# Questions of fit: a designed minibinder against a cupin-family protein

The starting design is an 86-residue minibinder with no settled place on its target: the model gives no pose clear enough to say which residues meet. The target is a mannose-6-phosphate isomerase-like protein from Roseateles, a member of the cupin superfamily, whose members share a small beta-barrel fold. Nothing here was measured in a laboratory; the structures are computed, and each effect is called from how a structure prediction model rates the interface.

Target sequence: MLIVNHAVLPVELHRGWHSQCVAGPNLGCAGFEVRLIELDAWASSDVRVHAAERVLLVQAGSGKQRLDGEPQEFHAPCTLHVPARARHQLCNCGATPLRVVEISAPSCAAPAPCCD

Starting binder sequence: GRVYPIDDQTYIIDFRRNENGYEVYISTVDRPDDPVVYDAYEEDEDYLVFDADGYRIRLYRDGRAEIYDRNGRLVLRLRPDGTVEQ

Computed backbone of the complex, before any changes:
Amino acid sequence: MLIVNHAVLPVELHRGWHSQCVAGPNLGCAGFEVRLIELDAWASSDVRVHAAERVLLVQAGSGKQRLDGEPQEFHAPCTLHVPARARHQLCNCGATPLRVVEISAPSCAAPAPCCD
Amino acid sequence: GRVYPIDDQTYIIDFRRNENGYEVYISTVDRPDDPVVYDAYEEDEDYLVFDADGYRIRLYRDGRAEIYDRNGRLVLRLRPDGTVEQ
């Protein structure tokens, strides 16, 4: 059984939010990827387009997501489904951190030819 | 998509036309399926312009790129092969 301490894992820092991969191929999990995402009070993520669908488990806080520009309000606890190839943004509309667990198909490094 | 090795990261930049201009997609080689999307417009039929993280970026048809800070100063110029031009 593999136990991964989050404190030793890299954190991706952005303006007003951060994310951390806690499961995925680089950590020995081949079947899916799990990321912890936290937005500071009043912060918004960038707009991203994912090749695969994602499931977001909102653990704490409130806000809205924008799917192809259309806002949808949410309050923890809830589950959000992000369709493949939709433009997606999370917005924290509150004074406390917005905490989300993101689950998706695994992300791979850029494709490379098979070894000969 | 064009590849730009900047510092410790290698970026992949692609774009698509939409009804209002262009969309620019920026990802990294370690996460190619998770691009950030910026809305861009074409200026003088020569380059695309968009804003990212407080910078203004020009992407030329030949693959050159220019990055301007919020004061309009050129802070980085990239050759078509992605290498830095001082």

Each variant below is built on the running best, which at first is the starting design.

## 1. D33E

What happens when the binder's Asp33, in a loop just before strand 4, becomes glutamate, keeping its negative charge but gaining length?

Prediction: The replacement is predicted to impair binding, so the starting design stays the running best. Neither version has a pose clear enough to show contacts at this position. The longer acid evidently brings no benefit, but the contacts cannot say why.

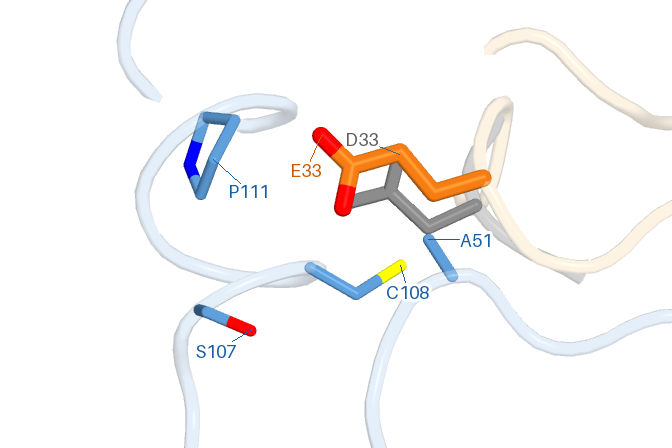
The D33E replacement, old side chain gray and new one orange, with the target's Ala51, Ser107, Cys108 and Pro111 in blue. Here and below, any dashes link polar atoms that lie close in one sampled model; the discussion ignores those that don't recur across predictions.

## 2. V29D/R31W

Two residues of the same loop change together: Val29 becomes an acid, and Arg31 gives up its positive charge for a large aromatic ring. Does the pair help?

Prediction: Together they are predicted to be harmful, and the starting design is kept. No reliable contacts appear at either position, before or after. The result belongs to the pair, and neither replacement can be singled out.

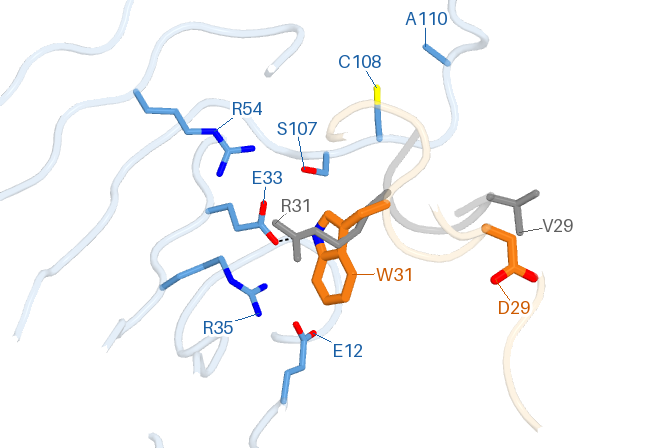
The V29D/R31W replacements, with target residues including Glu12, Glu33, Arg35 and Arg54.

## 3. D30Y

Asp30 lies between those two loop positions. What if its small, charged side chain becomes a tyrosine?

Prediction: This variant is predicted to be damaging, and the running best does not change. The pose is still too uncertain to show what either side chain meets, so the loss of charge and the added bulk are both possible causes.

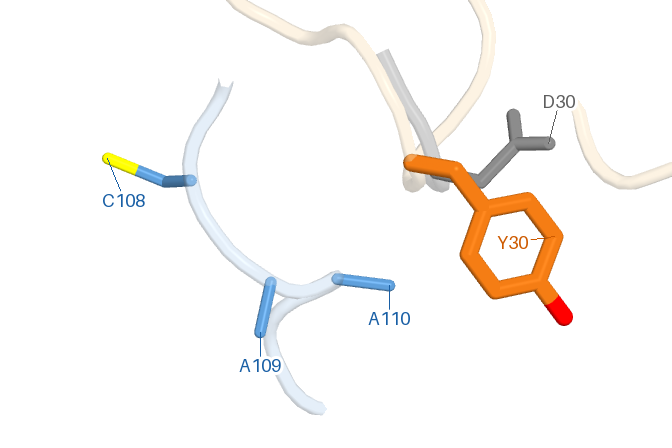
The D30Y replacement, with the target's Cys108, Ala109 and Ala110.

## 4. V29R

Val29 changes again, this time alone and to a long, positively charged arginine. Does the loop accept it?

Prediction: The change is predicted to be tolerated, with no real difference either way, and the starting design is retained. Arg29 holds no lasting contact with the target, which may be why its charge counts for so little.

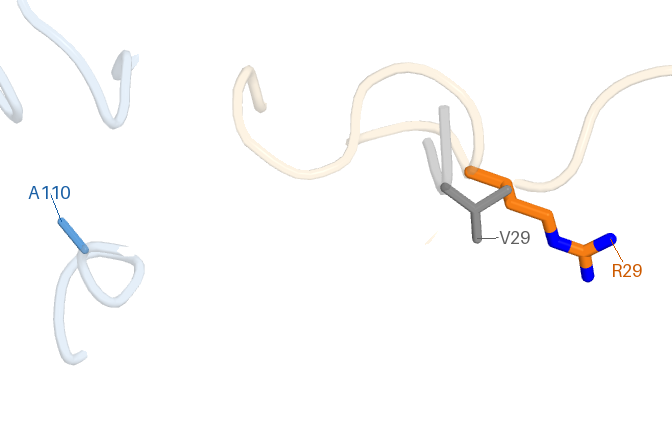
The V29R replacement, with the target's Ala110.

## 5. V29H/V36D

Here Val29 becomes histidine while Val36, in strand 4, becomes aspartate. Can the strand carry an acid in place of a greasy side chain?

Prediction: The pair is predicted to impair binding, leaving the starting design in place. Neither position shows a dependable contact in either version, so the contacts give no explanation, and the two effects cannot be separated.

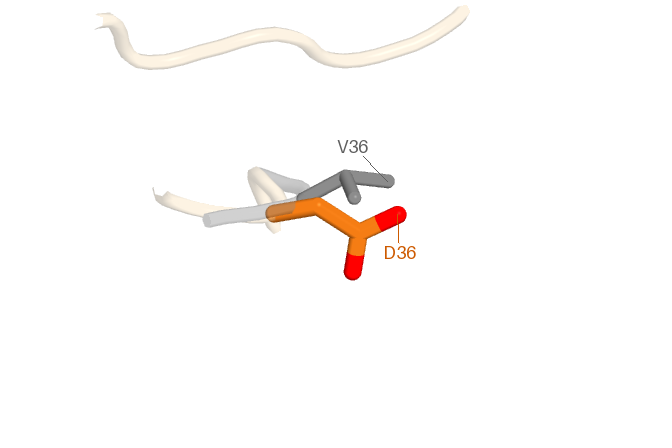
The V36D replacement, with the old binder laid onto the new pose and no target residue close enough to be drawn.

## 6. D33N/P35W

Asp33 becomes its uncharged counterpart, asparagine, and Pro35, in strand 4, becomes tryptophan. What does this pair do?

Prediction: The pair is predicted to improve binding by a wide margin, and it becomes the running best. Contacts can now be read. Asn33 pairs backbone to backbone with the target's Ala51 and rests against Ala51 and Ala109. Trp35 pairs in the same way with Val49 and covers Val49, His50, Ala51 and Ala112. A likely reason is that proline suits a paired strand poorly, while tryptophan brings a broad aromatic surface. The credit is still shared, since neither replacement was tried alone.

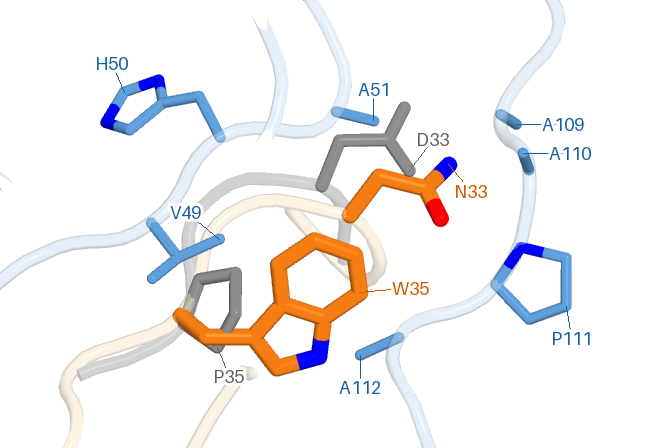
The D33N/P35W replacements, with target residues including Val49, His50, Ala51 and Ala112.

## 7. F15Y/D34Q

Phe15, in strand 2, gains a hydroxyl as tyrosine, and Asp34, in strand 4, becomes the neutral glutamine. Is the acid needed?

Prediction: Together the replacements are predicted to be harmless, and the running best stands. Before the change, Asp34 hydrogen-bonds to the target's His50 but also lies near Glu33, another acid; Phe15 only grazes Cys114. Afterwards neither residue keeps a firm contact. The whole pose also shifts, so a contact-by-contact comparison explains little.

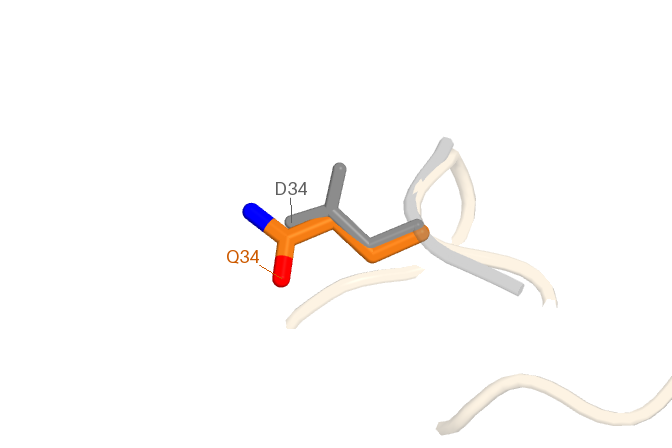
The D34Q replacement, with the old binder laid onto the new pose and no target residue close enough to be drawn.

## 8. R70Y

Arg70 sits in a loop far along the chain. What if its positive charge gives way to tyrosine?

Prediction: The variant is predicted to be tolerated, no better and no worse, so it is not carried forward. Arg70 lies near the target's Arg15, a like charge, and Tyr70 makes no lasting contact. Removing that repulsion might be expected to help, yet no gain follows, even though the binder's Asp53 now hydrogen-bonds to His14.

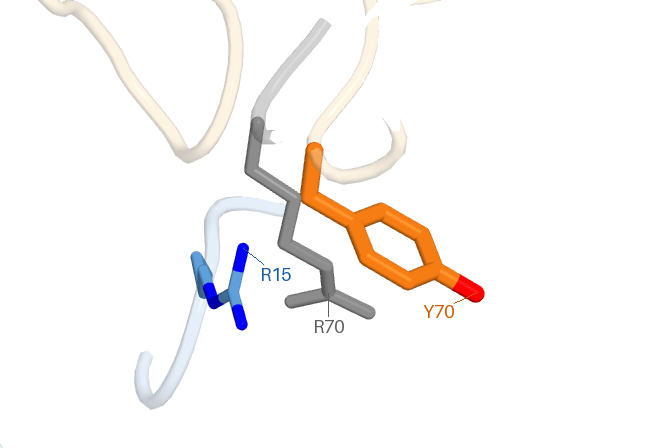
The R70Y replacement, with the target's Arg15.

## 9. Y25W

Tyr25, in strand 3, becomes the larger aromatic tryptophan. Is there room for it, and use?

Prediction: The replacement is predicted to be advantageous, and Y25W joins D33N/P35W in the running best. Tyr25 makes only light contact with the target's Val49 and Pro113, whereas Trp25 lies firmly against Val49, probably because it offers more nonpolar surface. Elsewhere, the binder's Tyr38 gains a hydrogen bond to Asp46 and Asp53 gains one to His14, while Asp39 loses its salt bridge with Arg87.

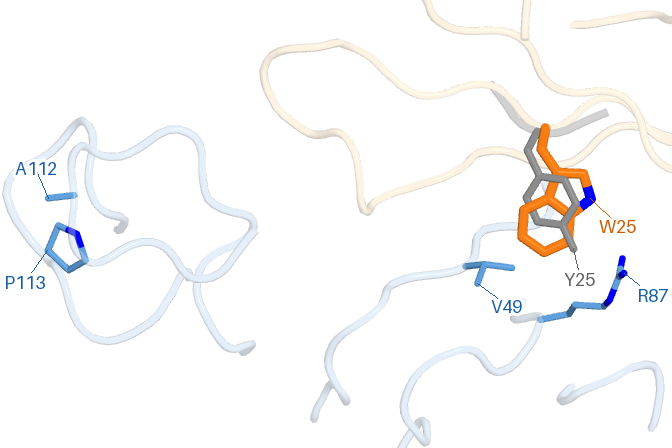
The Y25W replacement, with the target's Val49, Arg87, Ala112 and Pro113.

## 10. D30F

Asp30 is tested again, now as phenylalanine, on a binder whose pose can be read. Does an aromatic ring suit this loop?

Prediction: It is predicted to be severely damaging, and the running best is unchanged. Asp30 lightly touches the target's Ser107 and Cys108; Phe30 does the same and reaches Ala109, with no firmer hold. Meanwhile Asp53 loses its contacts with His14 and Arg15. The ring seems to gain too little to repay the lost charge, though the local contacts do not account for so large a drop.

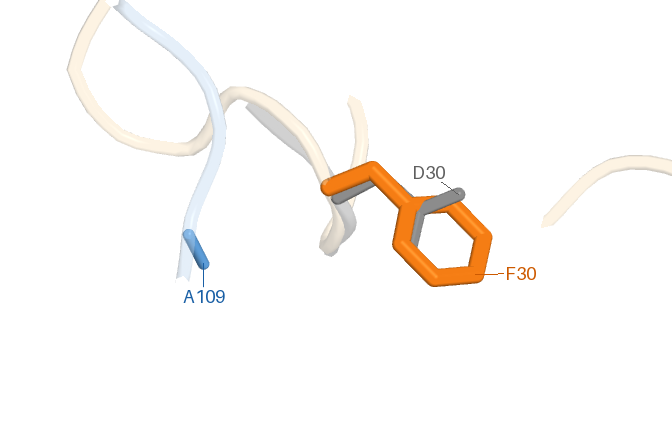
The D30F replacement, with the target's Ala109.

## 11. V37S

Val37 lies in strand 4, two residues beyond Trp35. Can a small, polar serine take its place?

Prediction: The change is predicted to impair binding heavily, so Val37 is kept. Val37 pairs backbone to backbone with the target's Val47, and in the variant no dependable pose remains here. Serine could form the same backbone link in principle, so the loss may come from giving up valine's nonpolar bulk.

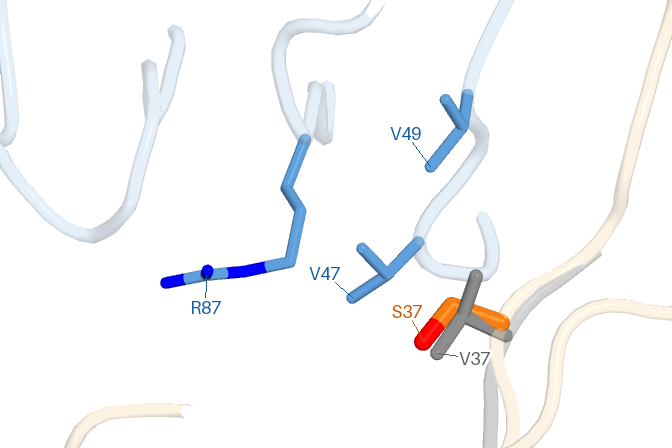
The V37S replacement, with the target's Val47, Val49 and Arg87.

## 12. P32E

Pro32 sits in the loop leading into strand 4. What does a flexible, negatively charged glutamate do there?

Prediction: The variant is predicted to be very harmful, and the running best holds. Pro32 just touches the target's Asp116, and Glu32 has no lasting contact, perhaps because two acids repel. The surroundings change too: the binder's Arg31 trades a salt bridge with Glu33 for one with Glu12, and Asp53 lets go of His14.

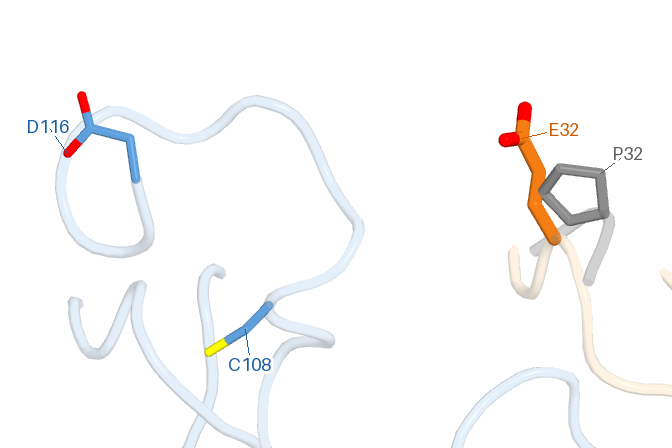
The P32E replacement, with the target's Cys108 and Asp116.

## 13. D34M

Asp34 returns, this time becoming methionine, which is nonpolar and uncharged. Will a greasy side chain do?

Prediction: It is predicted to be strongly damaging, and Asp34 stays. The acid hydrogen-bonds to the target's His50 and Ser107 and lies against His50; with Met34 the pose is no longer reliable. The probable reason is that methionine cannot replace these polar contacts.

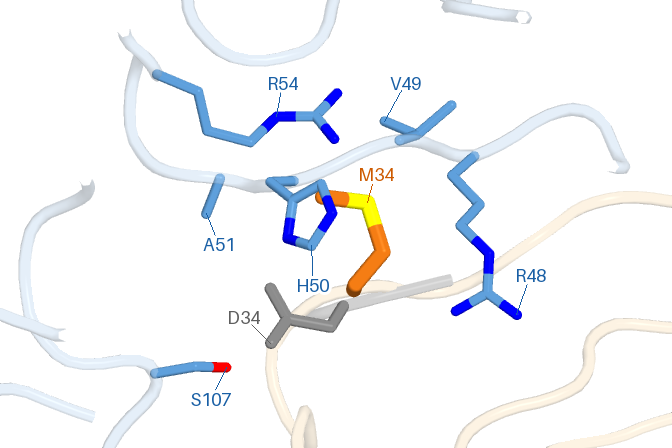
The D34M replacement, with the variant laid onto the earlier design's pose and target residues including Arg48, His50 and Ser107.

## 14. F15T

Phe15 changes to the much smaller, more polar threonine. Does strand 2 need the ring?

Prediction: Binding is predicted to stay about level, making the change harmless, and the running best remains. Neither side chain has a firm hold on the target, which fits the small effect. Tyr38 does stop resting on the target's Asp46.

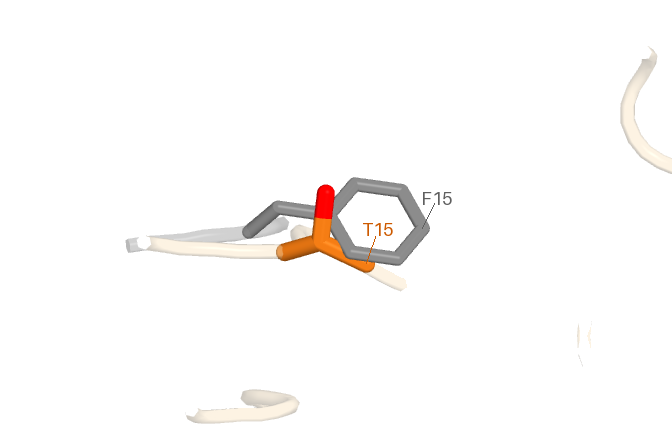
The F15T replacement, with no target residue close enough to be drawn.

## 15. V36A

Val36, in strand 4, is trimmed to alanine. Is less more at this position?

Prediction: The trim is predicted to be helpful, and V36A enters the running best. Val36 rests against the target's Asp46 and Arg48, while Ala36 only brushes Asp46, Val47 and Arg48. The gain therefore seems to come from elsewhere: the binder's Asp51 forms a salt bridge with Arg15, and two close approaches of like charge disappear.

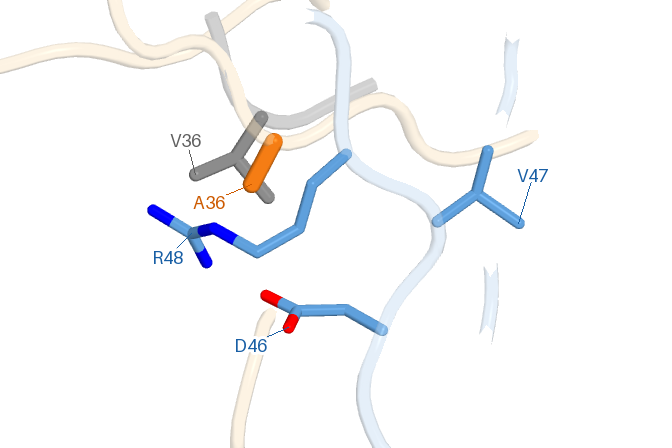
The V36A replacement, with the target's Asp46, Val47 and Arg48.

## 16. I13V/N20E

Ile13, in strand 2, is shortened to valine while Asn20, in a loop, becomes glutamate. Do positions away from the target matter?

Prediction: The pair is predicted to be harmful and is not adopted. None of the side chains involved, old or new, has a lasting contact with the target, and Trp35 even gains packing on His50. The contacts do not explain the result.

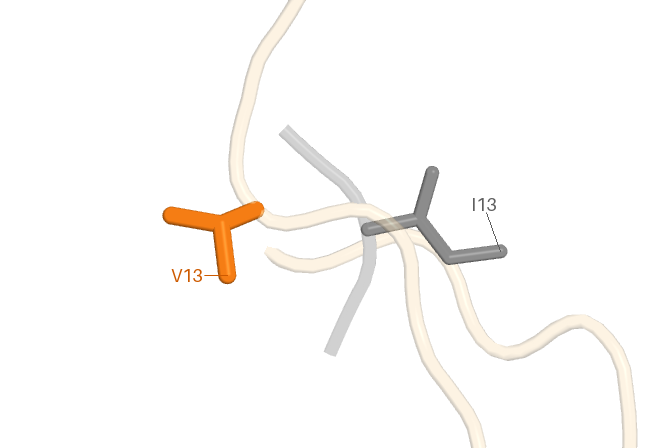
The I13V replacement, with no target residue close enough to be drawn.

## The overall best

The best design carries Y25W, D33N, P35W and V36A. It is predicted to bind far better than the start, with a confident interface.

Final binder sequence: GRVYPIDDQTYIIDFRRNENGYEVWISTVDRPNDWAVYDAYEEDEDYLVFDADGYRIRLYRDGRAEIYDRNGRLVLRLRPDGTVEQ

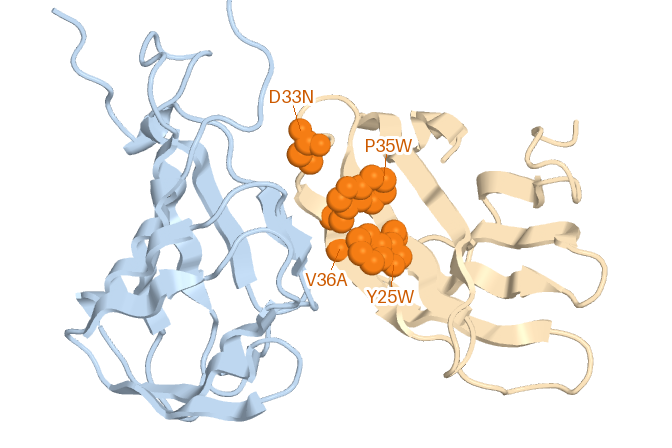
The whole final complex, target pale blue and binder pale orange, with the side chains that differ from the start as orange spheres.

## What does this target want from a binder?

The predictions favor a strand laid along the target's Val47 to Ala51, with binder residues 33, 35 and 37 making backbone pairs. Tryptophan at 35 and asparagine at 33 came as a pair, so their shares are unknown. Position 37 favors nonpolar valine over serine. Tryptophan at 25 adds aromatic cover on Val49, and position 36 favors small alanine over valine.

Charge matters around this core. Asp34 pairs with the target's Arg48 and lies against His50; methionine there is predicted to be very damaging, while glutamine was harmless only alongside another change and in a different pose. Asp51 and Asp53 meet Arg15 and His14, Glu23 meets Arg87, and Arg31 meets Glu12. These look worth keeping, though none was tested alone.

What should be avoided? The predictions disfavor aromatic rings at 30 and glutamate at 32. Positions 15 and 70 look tolerant, and arginine at 29 made no difference. The harm from I13V/N20E is a reminder that residues without target contacts can still matter.